# Fitting an Acidic Minibinder to a Basic Groove

The target is the sugar fermentation stimulation protein homolog from the bacterium Gallaecimonas, in a sequence that may be only one domain of it. The binder is a 78-residue minibinder built from four helices. Both structures and binding effects here come from computation, not from measurement, so whether any of these designs really binds is unknown.

Target sequence: MKFQPPLERATLIRRYKRFLADIDSPRGELTIHCANTGAMTGCGDSGDSIWYRYDPSPKKKLVGSWELTEKDGHLICINTARANSLVKEALAEGSIEELAWADKVLPEQADGHGSRVDFVLEGQGRRLWLEVKSVTLHLGDGLGAFPDAKSQRALKHLDALVAKVQAGEEAALLFTVLHTGIDKVQAASHIDPAYAQRLTEVVQAGVKVLARKARIDKDTMVLDRPVKVVI

Starting design: MDEDEFEELEELFYEFVEKIEKLLIDKLGFTEEDIDELYDSDEAFDHLEDIVKEYASKFDDDQQDLFDDFFDFLDRIQ

The site on the target is rich in positive charge. K17 and R18 lie at one side, K59, K60 and K61 at another, and K150, R153 and K156 along a third. Between them are less polar places to fill, around F19, L20, T37 and A81. The starting design answers with many acids and a few aromatic residues. Its helix 1 runs past F19 and the lysines at 59 to 61, the loop after helix 2 meets R18, helix 3 faces R18 and R153, and the end of helix 4 reaches T37, A81 and E108.

Each design below carries one edit to the working design, which is the best so far by prediction.

## The first helix and the loop at R18

The first design carried L12W, in helix 1. Its predicted affinity was about level with that of the starting design, which remained the working design. L12 had rested against the target's K59 and K60, and W12 rested against the same two. The larger ring found no new partner there, which may be why it brought no predicted gain.

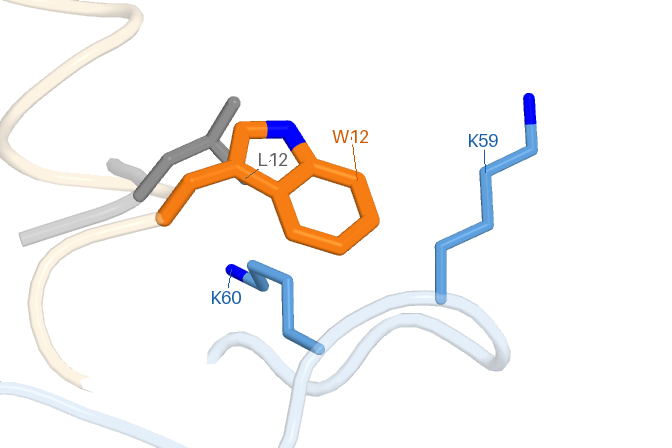
L12W beside the target's K59 and K60, with the old side chain in gray, the new one in orange and the target in blue. Throughout, dashed lines are the polar contacts of just the one model drawn; the text goes by what most predictions agree on, which may be fewer bonds.

In the loop after helix 2, the edit D42E also left predicted affinity about unchanged, and it was not carried forward. D42 had formed a salt bridge with the target's R18 and touched A39 and A149. E42 kept only the contact with A39. The longer side chain still carries a negative charge near R18, which may have offset the lost contacts.

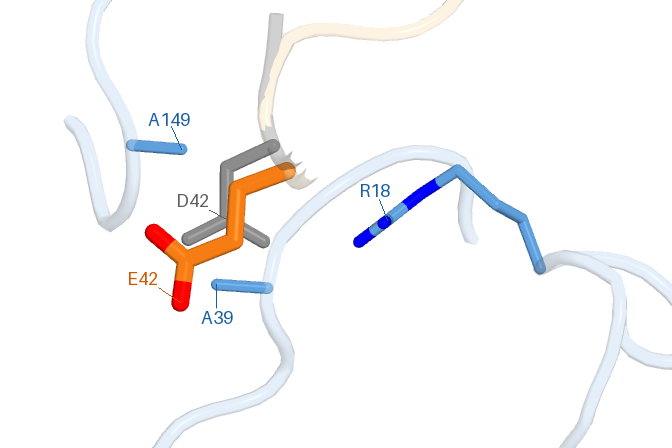
D42E in the loop, near the target's R18, A39 and A149.

E10A, back in helix 1, was predicted to destabilize the complex, and the working design stood. E10 had made only slight contact with the target's H33, N79 and A81, while A10 lay more firmly against H33. The contact at this position therefore did not weaken. The loss of a negative charge facing a basic site is a possible reason for the fall.

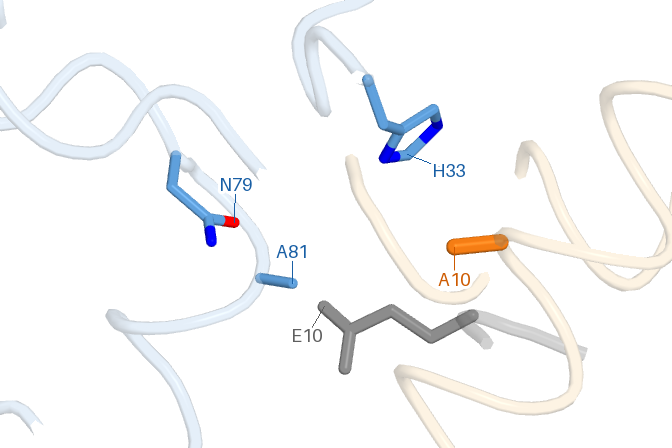
E10A in helix 1, near the target's H33, N79 and A81.

The next edit was D42L, at the loop position already tried with glutamate. This design was less likely to bind, by the model, and was set aside. L42 still touched A149 but lost both the salt bridge with R18 and the contact with A39. Glutamate had lost that salt bridge too without a predicted penalty, so the negative charge itself, which leucine lacks, may be what matters near R18.

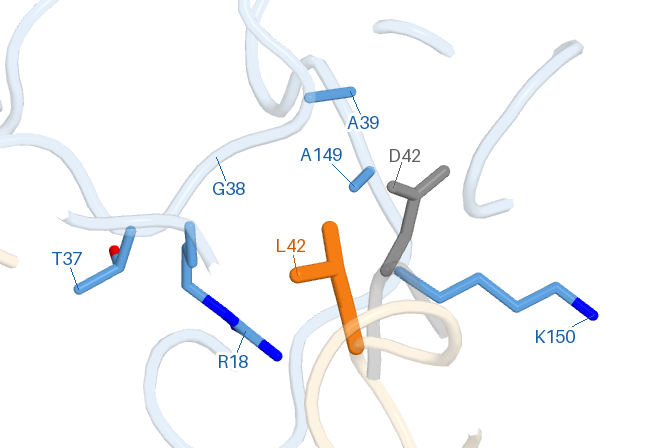
D42L in the loop, with the target's R18, T37, G38, A39, A149 and K150.

## Behind the interface and around R18

F70 sits in helix 4 and had no steady contact with the target. With F70L, predicted affinity fell, and the edit was dropped. L70 made no steady contact either, so the interface at this position does not explain the result. Elsewhere, D42 lost its contact with A39 and F45 its contact with T37. Perhaps the phenylalanine helps to hold the binder's own shape.

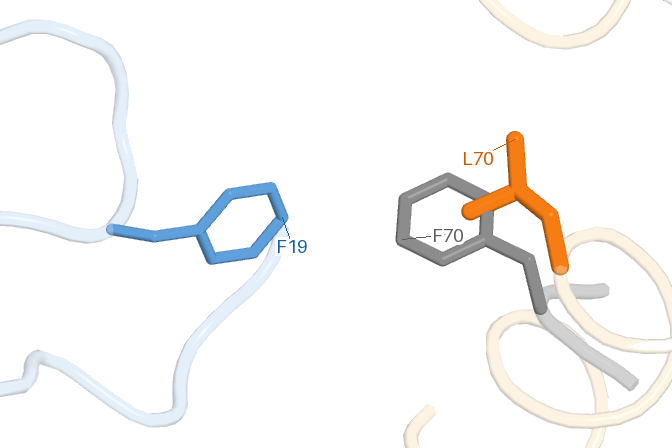
F70L in helix 4, with the target's F19 shown nearby.

S41E placed an acid in the loop next to D42. The model predicted weaker binding, and the working design was unchanged. The backbone of residue 41 kept its hydrogen bond to the target's R18, but the neighboring D42 lost its salt bridge with that same arginine. The bulkier, charged side chain may have disturbed the loop.

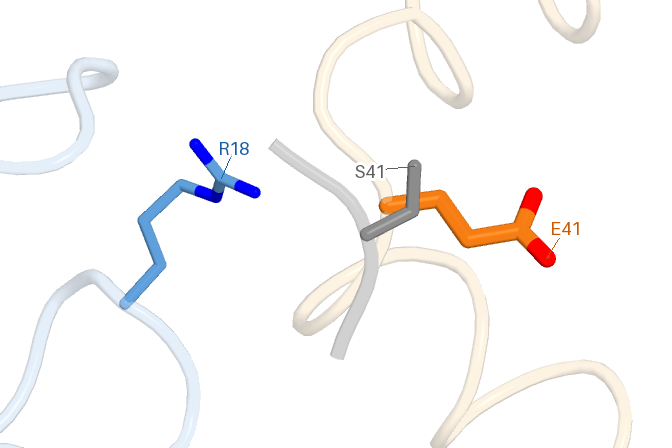
S41E in the loop, beside the target's R18.

A second edit at the helix 4 position, F70M, was likewise predicted to destabilize the complex and was not kept. M70, like F70, had no steady contact with the target, and the only listed loss was F45's contact with T37. Again the contacts at the position leave the result unexplained, though neither replacement is aromatic.

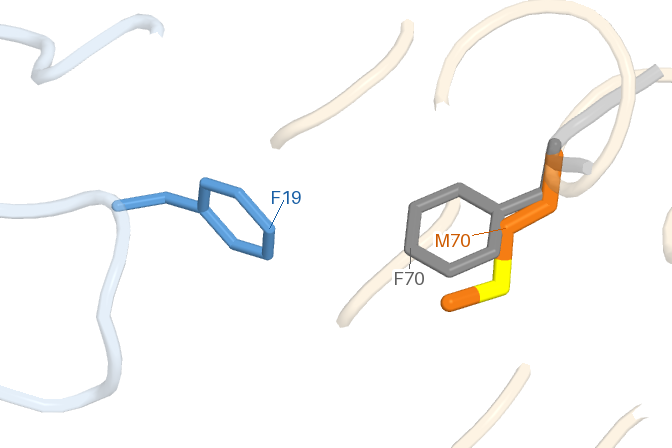
F70M in helix 4, with the target's F19 shown nearby.

At the start of helix 3, the edit F45L lowered predicted affinity and went no further. F45 had lain against the target's R18, F19 and T37, whereas L45 reached only R18. Leucine is smaller and has no aromatic ring, so it probably fills this place less well.

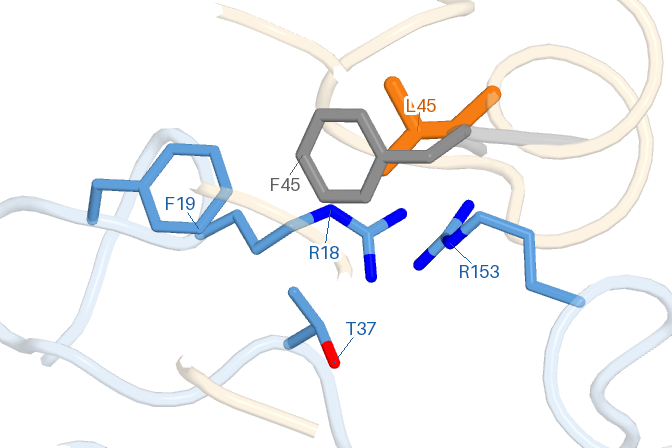
F45L in helix 3, with the target's R18, F19, T37 and R153.

F45D tested an acid at the same position, and the design was less likely to bind, by the model. The working design stayed as it was. D45 formed a salt bridge with R18 but gave up the contacts with F19 and T37, while D42 lost its own salt bridge with R18. One charge pair seems to have replaced another, at the cost of the aromatic contact.

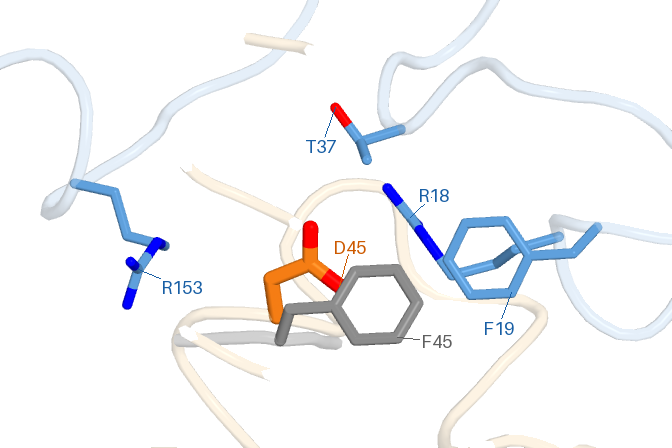
F45D in helix 3, with the target's R18, F19, T37 and R153.

S41A, in the loop again, was predicted to weaken the complex, and S41 was retained. Here the backbone hydrogen bond to R18 disappeared, leaving A41 with only a slight touch on that arginine. Since glutamate had kept the bond and still fared worse, the bond alone cannot account for both results. A small, polar side chain may simply suit this loop.

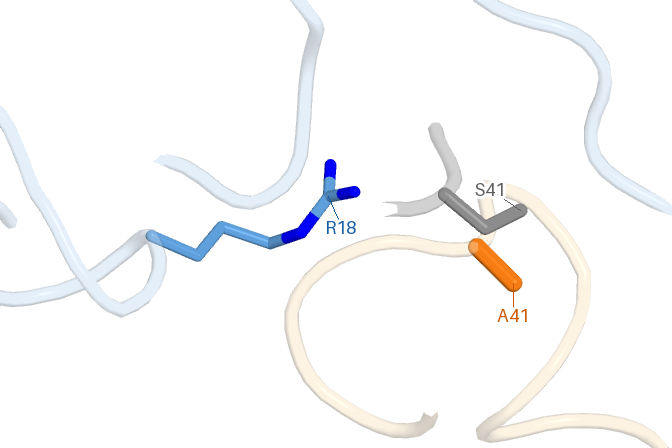
S41A in the loop, beside the target's R18.

## The face toward F19 and the binder's N-terminal end

F13 lies in helix 1 against the target's F19 and H33. The edit F13Y reduced predicted affinity and was not carried forward. Y13 touched the same two residues, so its own contacts do not show why. Tyrosine differs by one hydroxyl group, and that added polarity may be unwelcome beside F19. Contacts made by D42, E43 and F45 were also lost.

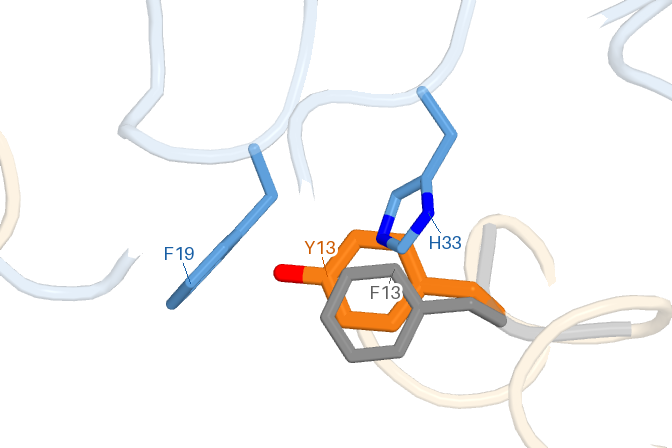
F13Y in helix 1, with the target's F19 and H33.

E3L changed a residue in the loop ahead of helix 1. Predicted affinity rose, and this became the working design. E3 had no steady contact with the target, while L3 lay against R53 and D55. The nonpolar side chain probably gains by covering part of the target's surface, although I77 lost its contact with A81.

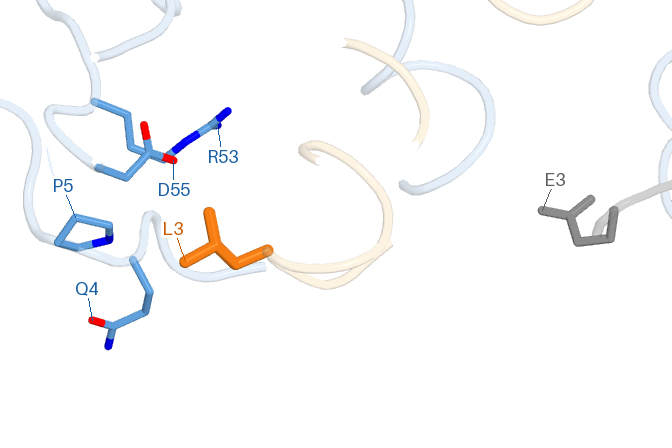
E3L near the target's Q4, P5, R53 and D55, with the old binder laid onto the new pose.

To that design was added V17I, in helix 1. The edit was predicted to stabilize the complex further, so the working design now held both L3 and I17. V17 had rested against the target's F19, and I17 did the same, with no other listed change. Isoleucine is slightly larger and equally nonpolar, which may let it cover F19 a little better.

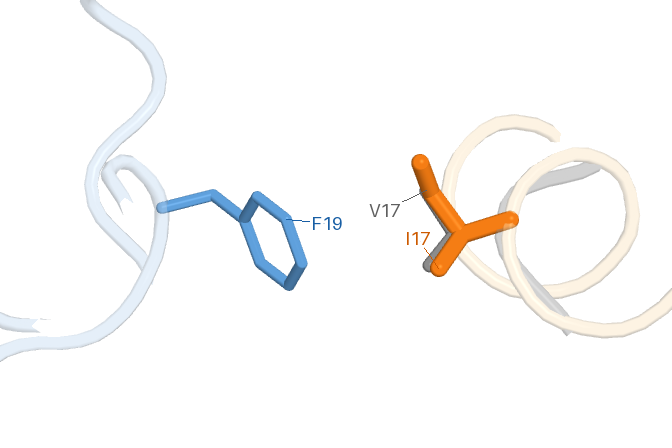
V17I in helix 1, against the target's F19.

## The second helix and the turn into the first

Y39, near the end of helix 2, lay against the target's K17 and F19, and its backbone bonded to R18. Y39L was predicted to weaken binding and was rejected. L39 kept K17 and the backbone bond but lost F19, and Y14 and I17 lost their contacts with F19 as well. The loss of a large aromatic side chain is a likely cause.

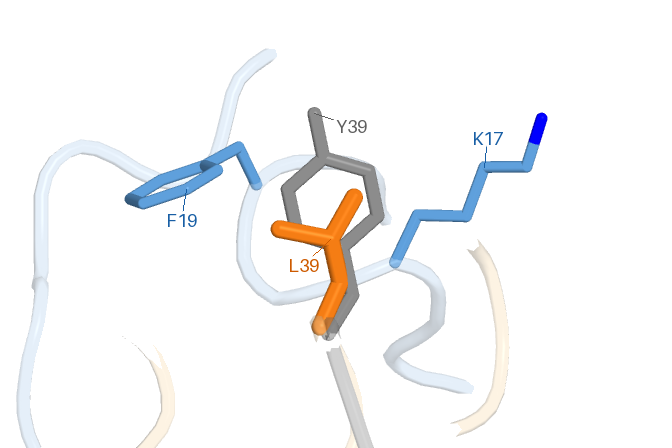
Y39L in helix 2, with the target's K17 and F19.

E7D shortened an acid at the start of helix 1. By the model this design was more likely to bind, and it became the working design, with L3, D7 and I17 together. E7 had only rested against the target's K60. D7 kept that contact and added salt bridges with K60 and R53, which probably outweigh the nearby like charge of D55.

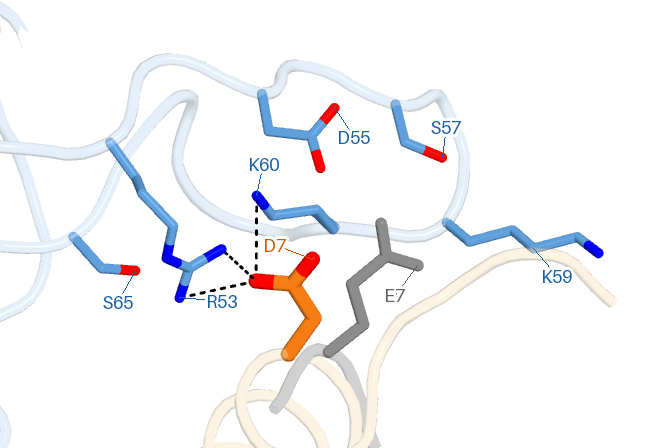
E7D in helix 1, with the target's R53, D55, S57, K59, K60 and S65.

In helix 3, D50N left predicted affinity about where it was, and D50 was kept. D50 had only grazed the target's Q152, whereas N50 formed a hydrogen bond with it. The new bond may have been offset by the loss of a negative charge on a basic site.

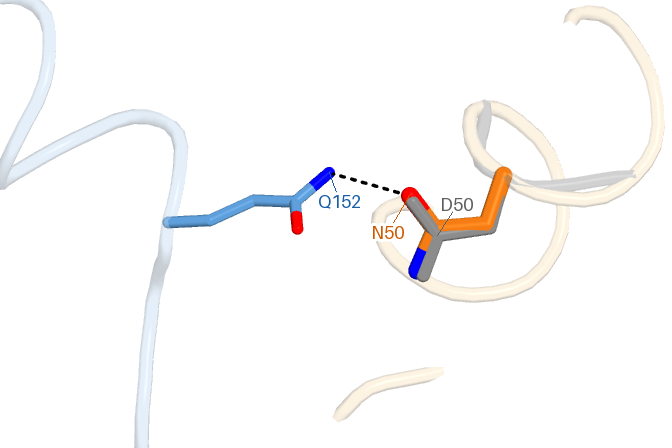
D50N in helix 3, beside the target's Q152.

Y39F removed only the hydroxyl group from the tyrosine in helix 2. Predicted affinity fell, and the working design kept Y39. F39 still touched K17 and F19, and its backbone still bonded to R18, so the ring and these contacts are not enough by themselves. The missing hydroxyl may matter, but no contact listed for Y39 shows how. Y14, E43 and F45 each lost a contact.

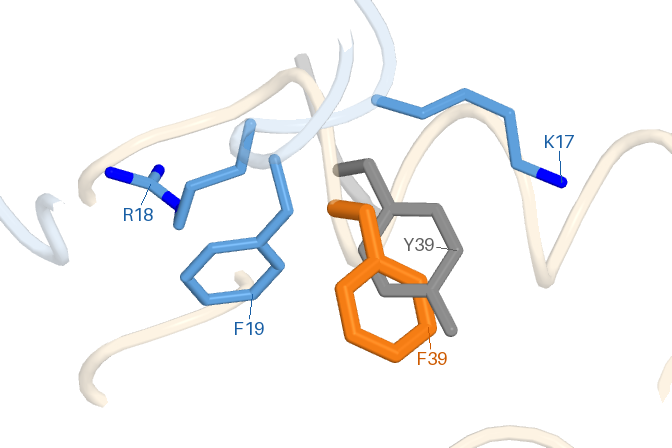
Y39F in helix 2, with the target's K17, R18 and F19.

## The best design and what this target wants

The best design carries E3L, E7D and V17I, and its predicted affinity is far above that of the starting design.

Best design: MDLDEFDELEELFYEFIEKIEKLLIDKLGFTEEDIDELYDSDEAFDHLEDIVKEYASKFDDDQQDLFDDFFDFLDRIQ

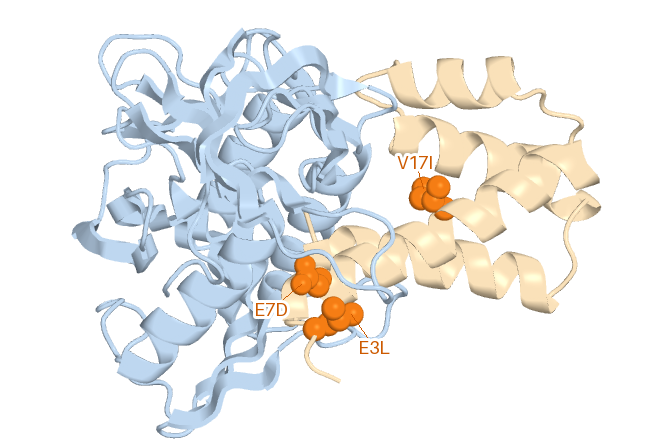
The whole complex, with the target in pale blue, the binder in pale orange and the side chains of L3, D7 and I17 as orange spheres.

The predictions favor a binder that sets acids against the target's basic rim and nonpolar or aromatic side chains against F19 and its surroundings. On helix 1, aspartate at position 7 suits R53 and K60, and glutamate is preferred to alanine at position 10. Phenylalanine at 13 and isoleucine at 17 suit F19, and leucine at 3 does better than an acid.

Around R18, position 42 appears to need an acid, since glutamate held level and leucine did not. Serine is favored at 41 over both alanine and glutamate. Position 45 wants phenylalanine, as neither a smaller nonpolar residue nor an acid replaced it. Position 39 wants tyrosine, for its ring and probably its hydroxyl group too.

Some positions are more tolerant: tryptophan at 12 and asparagine at 50 changed little. F70 is a reminder to leave some residues alone even when they do not touch the target. What to avoid, then, is removing acids that face the basic rim, trimming the aromatic residues near F19, or trading them for charge. The reasons offered remain inferences, and only experiment could show whether the binding is real.